Editing a nanobody against flagellar protein FliL

The target is flagellar protein FliL from Pirellulaceae, possibly a single domain of it.

Target sequence: MLLIGVTSGCGTPHVQAEKDAKDMPDALVPVEVDLGKFDCTIPNPKTNSTILVDFHAFIKLPRYKSYELEPILKSHENRFRHDIVMRIRKFNRTALNEPDLTQLREALKASIDELLPENKIEMIGFYSFQFVEE

Starting nanobody, numbered sequentially along the chain: QVQLQESGGGLVQAGGSLRLSCAASGSVSSIDPMGWYRQAPGKEREFVAAIITEDLTEYADSVKGRFTISRDNAKNTVYLQMNSLKPEDTAVYYCAVPDLLNLRFVYWGQGTQVTVSS

A model of the two together, with the target as the first chain:
Amino acid sequence: MLLIGVTSGCGTPHVQAEKDAKDMPDALVPVEVDLGKFDCTIPNPKTNSTILVDFHAFIKLPRYKSYELEPILKSHENRFRHDIVMRIRKFNRTALNEPDLTQLREALKASIDELLPENKIEMIGFYSFQFVEE
Amino acid sequence: QVQLQESGGGLVQAGGSLRLSCAASGSVSSIDPMGWYRQAPGKEREFVAAIITEDLTEYADSVKGRFTISRDNAKNTVYLQMNSLKPEDTAVYYCAVPDLLNLRFVYWGQGTQVTVSS
């Protein structure tokens, strides 16, 4: 079957859980689960500089999966946030300047996978992202 | 890729019963959601029933209490037991597997005709 429609691009959408509510059972409606806001510092010893990274991330998944993930995130919030920071501190400017943020998305996925190992489906997105090197 | 084969449709009198089957093969697992949709002549396709997990099913309001979806994981087959059939249930019934990564995209079977006479 061929669908004609808008696919999400990086940084664009206001991806709506688009209906068709009558075409989709409630359990499968896509929802966004807030992963939180992060601000991190990454030292660069080669240039004697520091990268400051700020972002606000979410994961998009079907509603029935959100009911499994949200309690786990709440109960393991500090561990989850610490794990993300530790993974990101290994990044360089090139990883952060890449438009699709592939390495950052993979780091977020890895931390989620440790909390929910049977999760098959993940889509990481960002409400905001920025970095500067000082 | 996913292949879906529906069977079990036919002609039945109002008040009767039919059992539809959907055999799935290819890149579909026994834990993936599977469902049924239908399309009557001159109407848009509409949701009928889905089995989301082993313990979670959903039904359209128009079929609640009359239709039951179930799954045989060993055969990778989903069933729709249709009881107390009404002429309004006349439609082509399609088995479907949603693409959970792209929720606008589903895999469909060829469909099986159900005709309920008064």

All structures and binding effects here are computed rather than measured, and the predictions may be mistaken.

The first step, P33->S with T53->R, is worth a look, because it is predicted to impair binding severely. In the starting nanobody, P33 in CDR1 rests against target L28, and T53 in CDR2 against target Y64. The variant has no reliable pose. Serine offers less nonpolar surface than proline, and arginine brings a long, charged chain, so either could disturb this patch. The starting design stays.

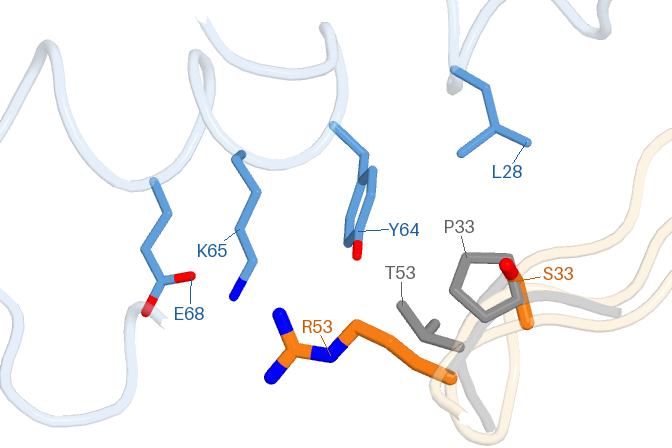
T53->R and P33->S laid onto the earlier pose near target L28, Y64, K65 and E68, with old side chains gray, new ones orange and target residues blue. Throughout, dashed lines are the polar contacts of just the one model drawn; the text counts only contacts that most of the models share.

Next come L56->F and F105->Y, and predicted affinity worsens. L56 in CDR2 only grazes target A27 and Y64, while F105 in CDR3 has no consistent partner. The variant cannot be placed with confidence, and such sparse contacts do not explain why. Neither edit is kept.

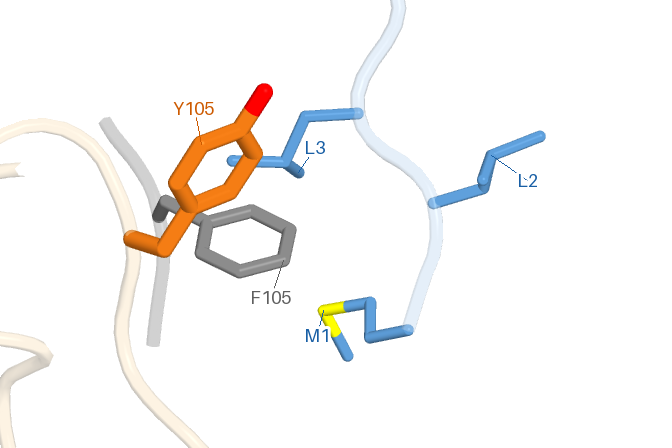
F105->Y laid onto the earlier pose, with target M1, L2 and L3.

Combining P33->S with V106->P compromises modelled affinity, again leaving no dependable pose. Serine replaces the ring that lay against target L28. V106 in CDR3 has no regular contact with the target, but a proline there would restrict the backbone and might reshape the loop. Either edit could be responsible, and the starting design stays.

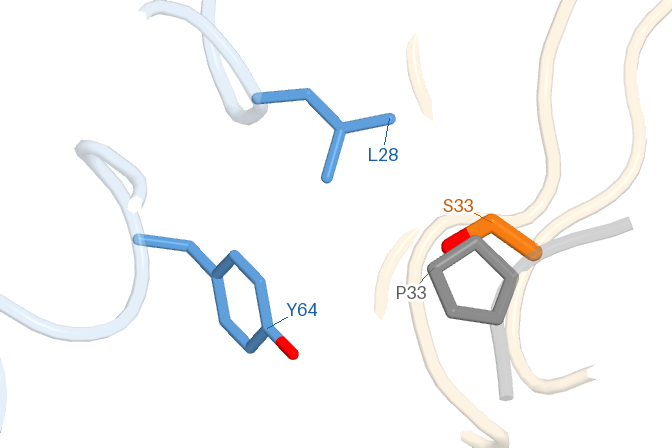
P33->S with target L28 and Y64.

The pair D32->S and P98->F is predicted to improve binding greatly. At position 98 in CDR3, proline hardly reaches target L28, whereas phenylalanine presses against both M24 and L28. A broad aromatic ring suits these nonpolar side chains and can bury more of them. In CDR1, serine gives up the salt bridge from D32 to target K120 and forms no lasting contact in its place. The ring is therefore the likelier source of the gain, although it is not tested alone. Both edits are carried forward as the best design so far.

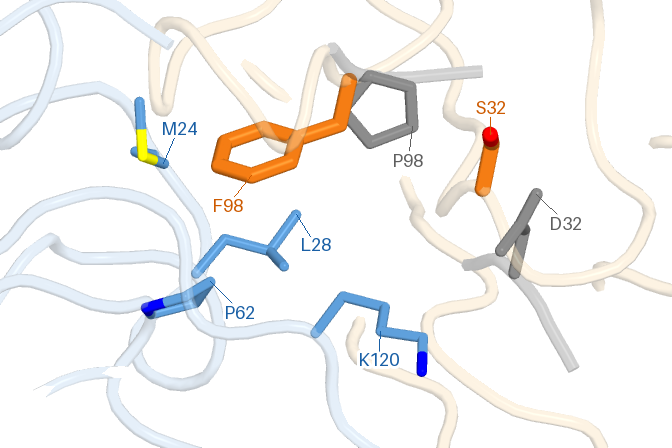
P98->F and D32->S with target M24, L28, P62 and K120.

The following step makes S32->D and L100->F, and predicted affinity improves. The restored aspartate regains its salt bridge with target K120. In CDR3, L100 only brushes target P62, Y64 and K65, while F100 settles against P62, Y64 and K120. Phenylalanine can lie against proline and tyrosine rings and along the hydrocarbon part of a lysine. Both edits add contacts, so the credit cannot be divided. This becomes the best design so far, carrying F98 and F100 with D32 back in place.

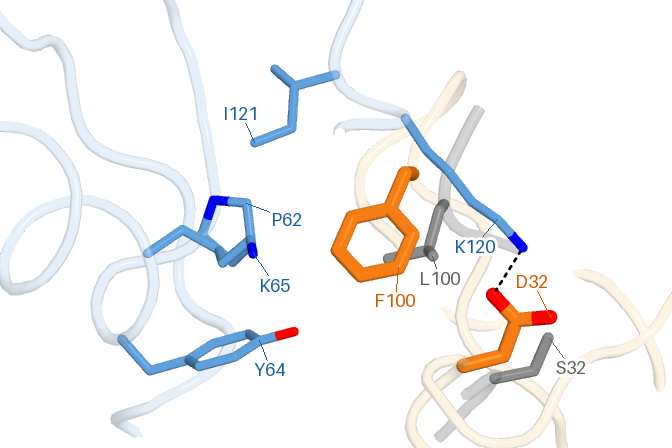
L100->F and S32->D with target P62, Y64, K65, K120 and I121.

Making F98->M and Y107->L sharply compromises predicted affinity. In the best design so far, F98 spans target M24, L28 and P62, but methionine keeps only L28. Position 107 in CDR3 goes from no stable contact to skimming target V6 and V15. The nanobody shifts, its S29 and I31 lose target K120, and its F100 loses target Y64. A flexible methionine may be a poor substitute for a flat ring, though the edit at 107 could also contribute. Both are dropped.

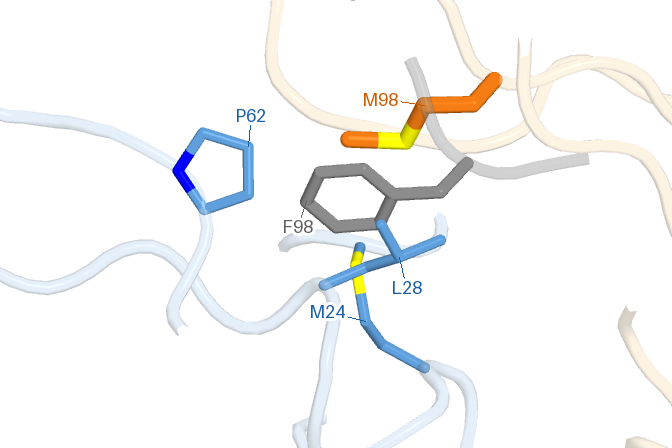
F98->M with target M24, L28 and P62.

The edits E58->Q and R104->E deserve a look, because they hardly move predicted binding. E58 in CDR2 lies against target P25 and D26 and hydrogen bonds to the backbone of D26 and A27. Glutamine keeps those bonds and lies against P25 and A27, which suggests that the charge is dispensable. Position 104 in CDR3 just grazes target M24 with either side chain. The best design so far is unchanged.

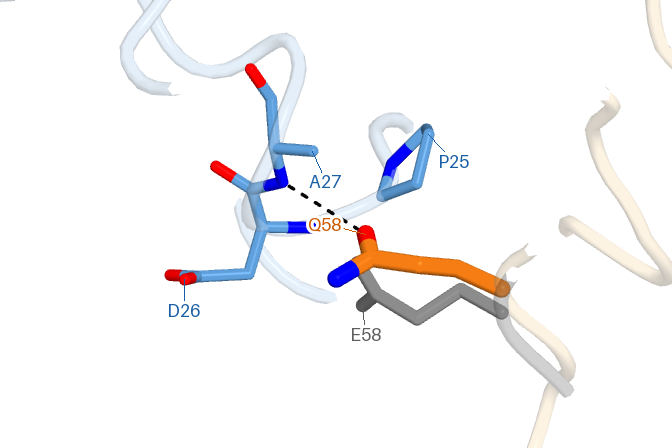
E58->Q with target P25, D26 and A27.

With E58->Q and N102->E, modelled affinity is maintained. Glutamine again preserves the bonds to the target backbone. Position 102 in CDR3 has no settled partner before or after, so its new charge probably has little to act on. The nanobody's F100 loses target Y64 and its F105 loses target P25, at no apparent net cost. The edits are not adopted.

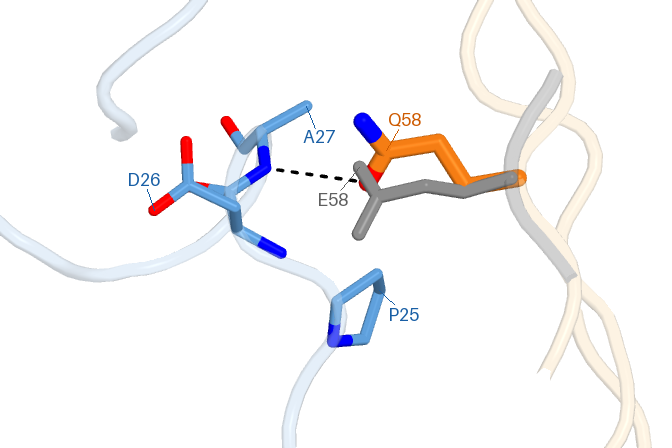
E58->Q beside target P25, D26 and A27.

Pairing E58->Q with L101->S also spares predicted affinity. Q58 behaves as before. In CDR3, L101 leans on target E122, and serine replaces that contact with a hydrogen bond to the same residue. A hydroxyl suits a carboxylate, so the exchange may be roughly even. The best design so far stays.

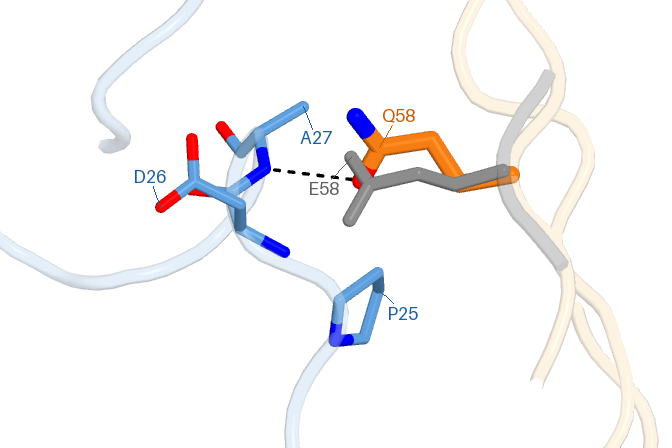
E58->Q and the target stretch P25, D26 and A27.

Taken together, L101->S and R104->E are predicted to impair binding. The pose moves, and S101 makes no bond to target E122, only glancing contacts with K120 and M123. Position 104 trades a faint touch on target M24 for one on K19. Each edit appeared tolerable alongside E58->Q, so two changes in the same loop may unsettle it where one does not. The pair is dropped.

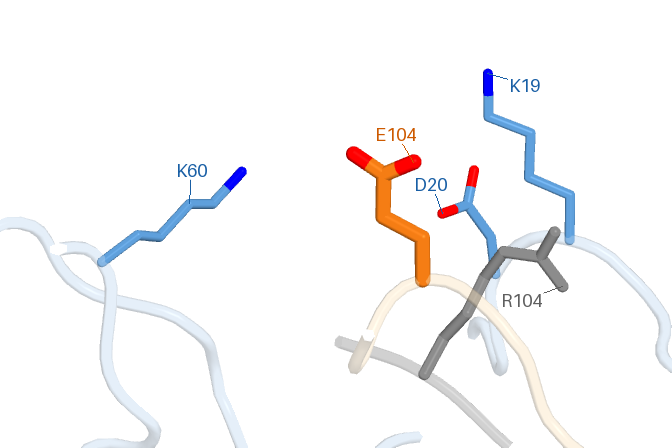
R104->E with the old binder laid onto the new pose, near target K19, D20 and K60.

Next are P33->K and F98->S, and predicted affinity falls steeply. Both original residues touch target L28, and F98 also covers M24 and P62. No trustworthy pose remains. A charged lysine and a small, polar serine are both plausible mismatches for this nonpolar surface, and their effects cannot be separated. Neither is kept.

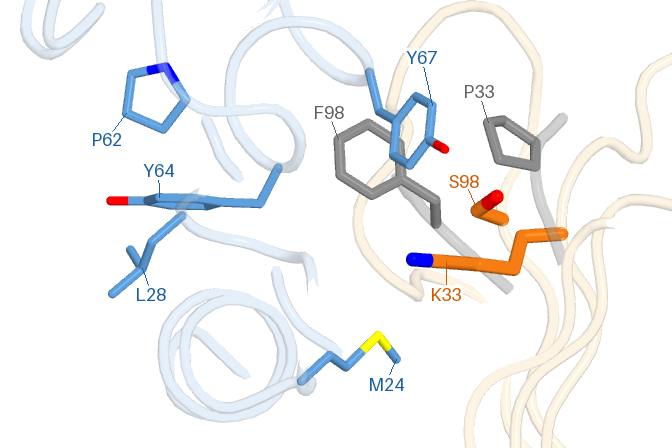
P33->K and F98->S with target M24, L28, P62, Y64 and Y67.

The double edit L101->H and R104->H heavily compromises modelled affinity. H101 lies against target K120 instead of E122. H104, where arginine scarcely met target M24, now rests on target D20 and hydrogen bonds to it. However, the nanobody shifts: F98 loses target P62, L103 loses target K60, S29 loses its bond to target K120, and E58 sits near the like charge of target D26. The new bonds apparently fail to repay these costs, and the edits are dropped.

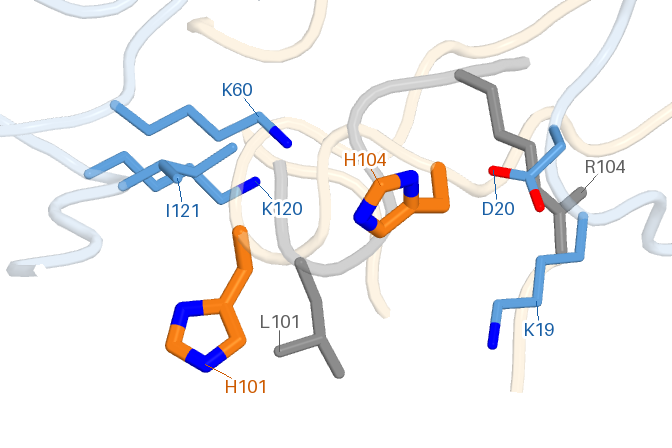
R104->H and L101->H with the old binder laid onto the new pose, near target K19, D20, K60, K120 and I121.

The step with D32->N and R104->K merits a look, because it leaves predicted binding about the same. Lysine keeps the positive charge and the light touch on target M24. Asparagine loses the salt bridge to target K120, and the nanobody's S29 loses its hydrogen bond to that lysine too. These polar links therefore seem to contribute little, which fits the earlier gain made despite D32->S. The best design so far stays.

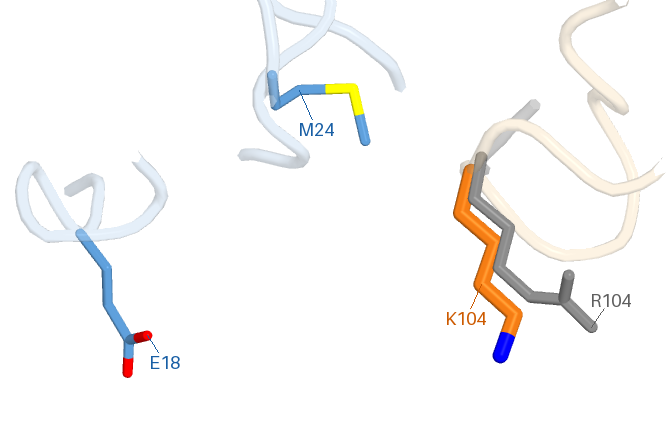
R104->K with target E18 and M24.

With F100->L and R104->S, predicted affinity worsens. Leucine only skims target P62, Y64 and I121, where the ring sat firmly on P62, Y64 and K120. The pose shifts, S104 forms backbone hydrogen bonds with target D20 and A21, and framework R45 gains a salt bridge to target E18. Meanwhile, the nanobody's F98 loses target P62 and its F105 loses target M24. Nonpolar packing again seems worth more than added polar bonds, though neither edit is isolated. Both are dropped.

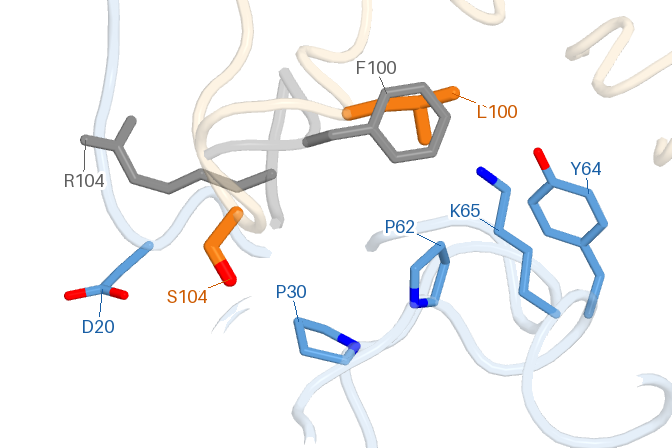
R104->S and F100->L with the old binder laid onto the new pose, near target D20, P30, P62, Y64 and K65.

The combination of I52->E and V106->L cuts predicted affinity drastically and yields no credible pose. I52 in CDR2 nestles among target A27, L28 and Y64, while V106 merely brushes target Q16. Placing a carboxylate against that largely nonpolar cluster is the more likely cause, but the leucine is not ruled out. The pair is not kept.

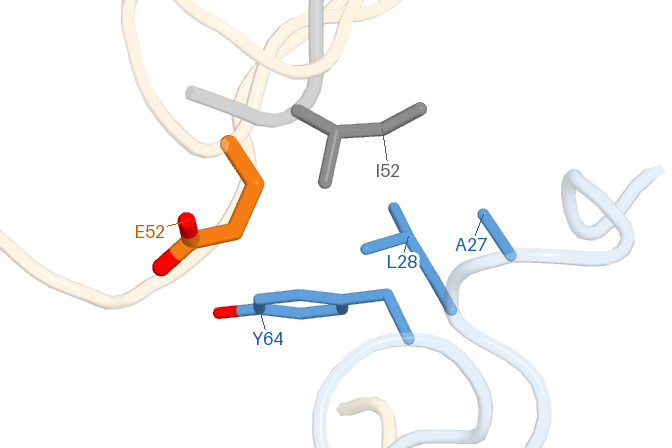
I52->E with target A27, L28 and Y64.

The best design overall comes from the fifth step and differs from the start only by P98->F and L100->F. It is predicted to bind far better than the starting nanobody, with moderate confidence in the modelled interface.

Final sequence: QVQLQESGGGLVQAGGSLRLSCAASGSVSSIDPMGWYRQAPGKEREFVAAIITEDLTEYADSVKGRFTISRDNAKNTVYLQMNSLKPEDTAVYYCAVFDFLNLRFVYWGQGTQVTVSS

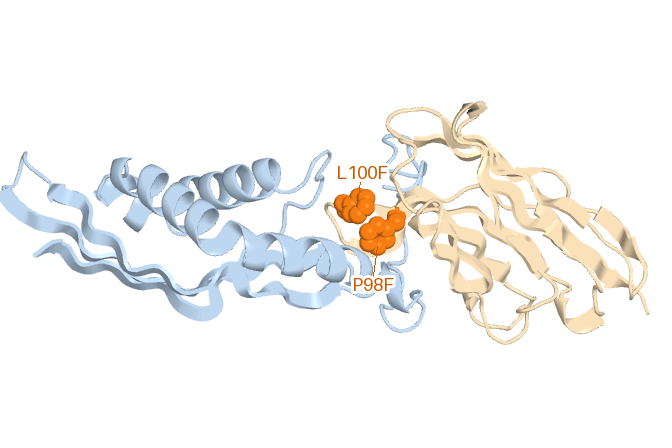
The whole final complex, with the target pale blue, the binder pale orange and the side chains that differ from the start as orange spheres.

The predictions favor a binder that covers the target's M24, L28, P62 and Y64 with nonpolar side chains. In this nanobody, that means aromatic rings at 98 and 100, with P33 and I52 retained beside target L28. Binder L103 against target P30, K60, L61 and M123, and F105 against target M24, P25 and L28, extend the packing. Position 58 suits a side chain that can hydrogen bond to the backbone of target D26 and A27, and glutamate and glutamine both serve. The salt bridge from binder D32 to target K120 appears optional, and binder position 102 tolerates an acid.

The predictions disfavor small polar or charged residues at binder positions 33, 52 and 98, and replacing either new ring with an aliphatic chain, although all of this evidence comes from paired edits. They also argue against changing binder positions 101 and 104 together, and against gaining polar bonds near target D20 at the expense of the central nonpolar contacts.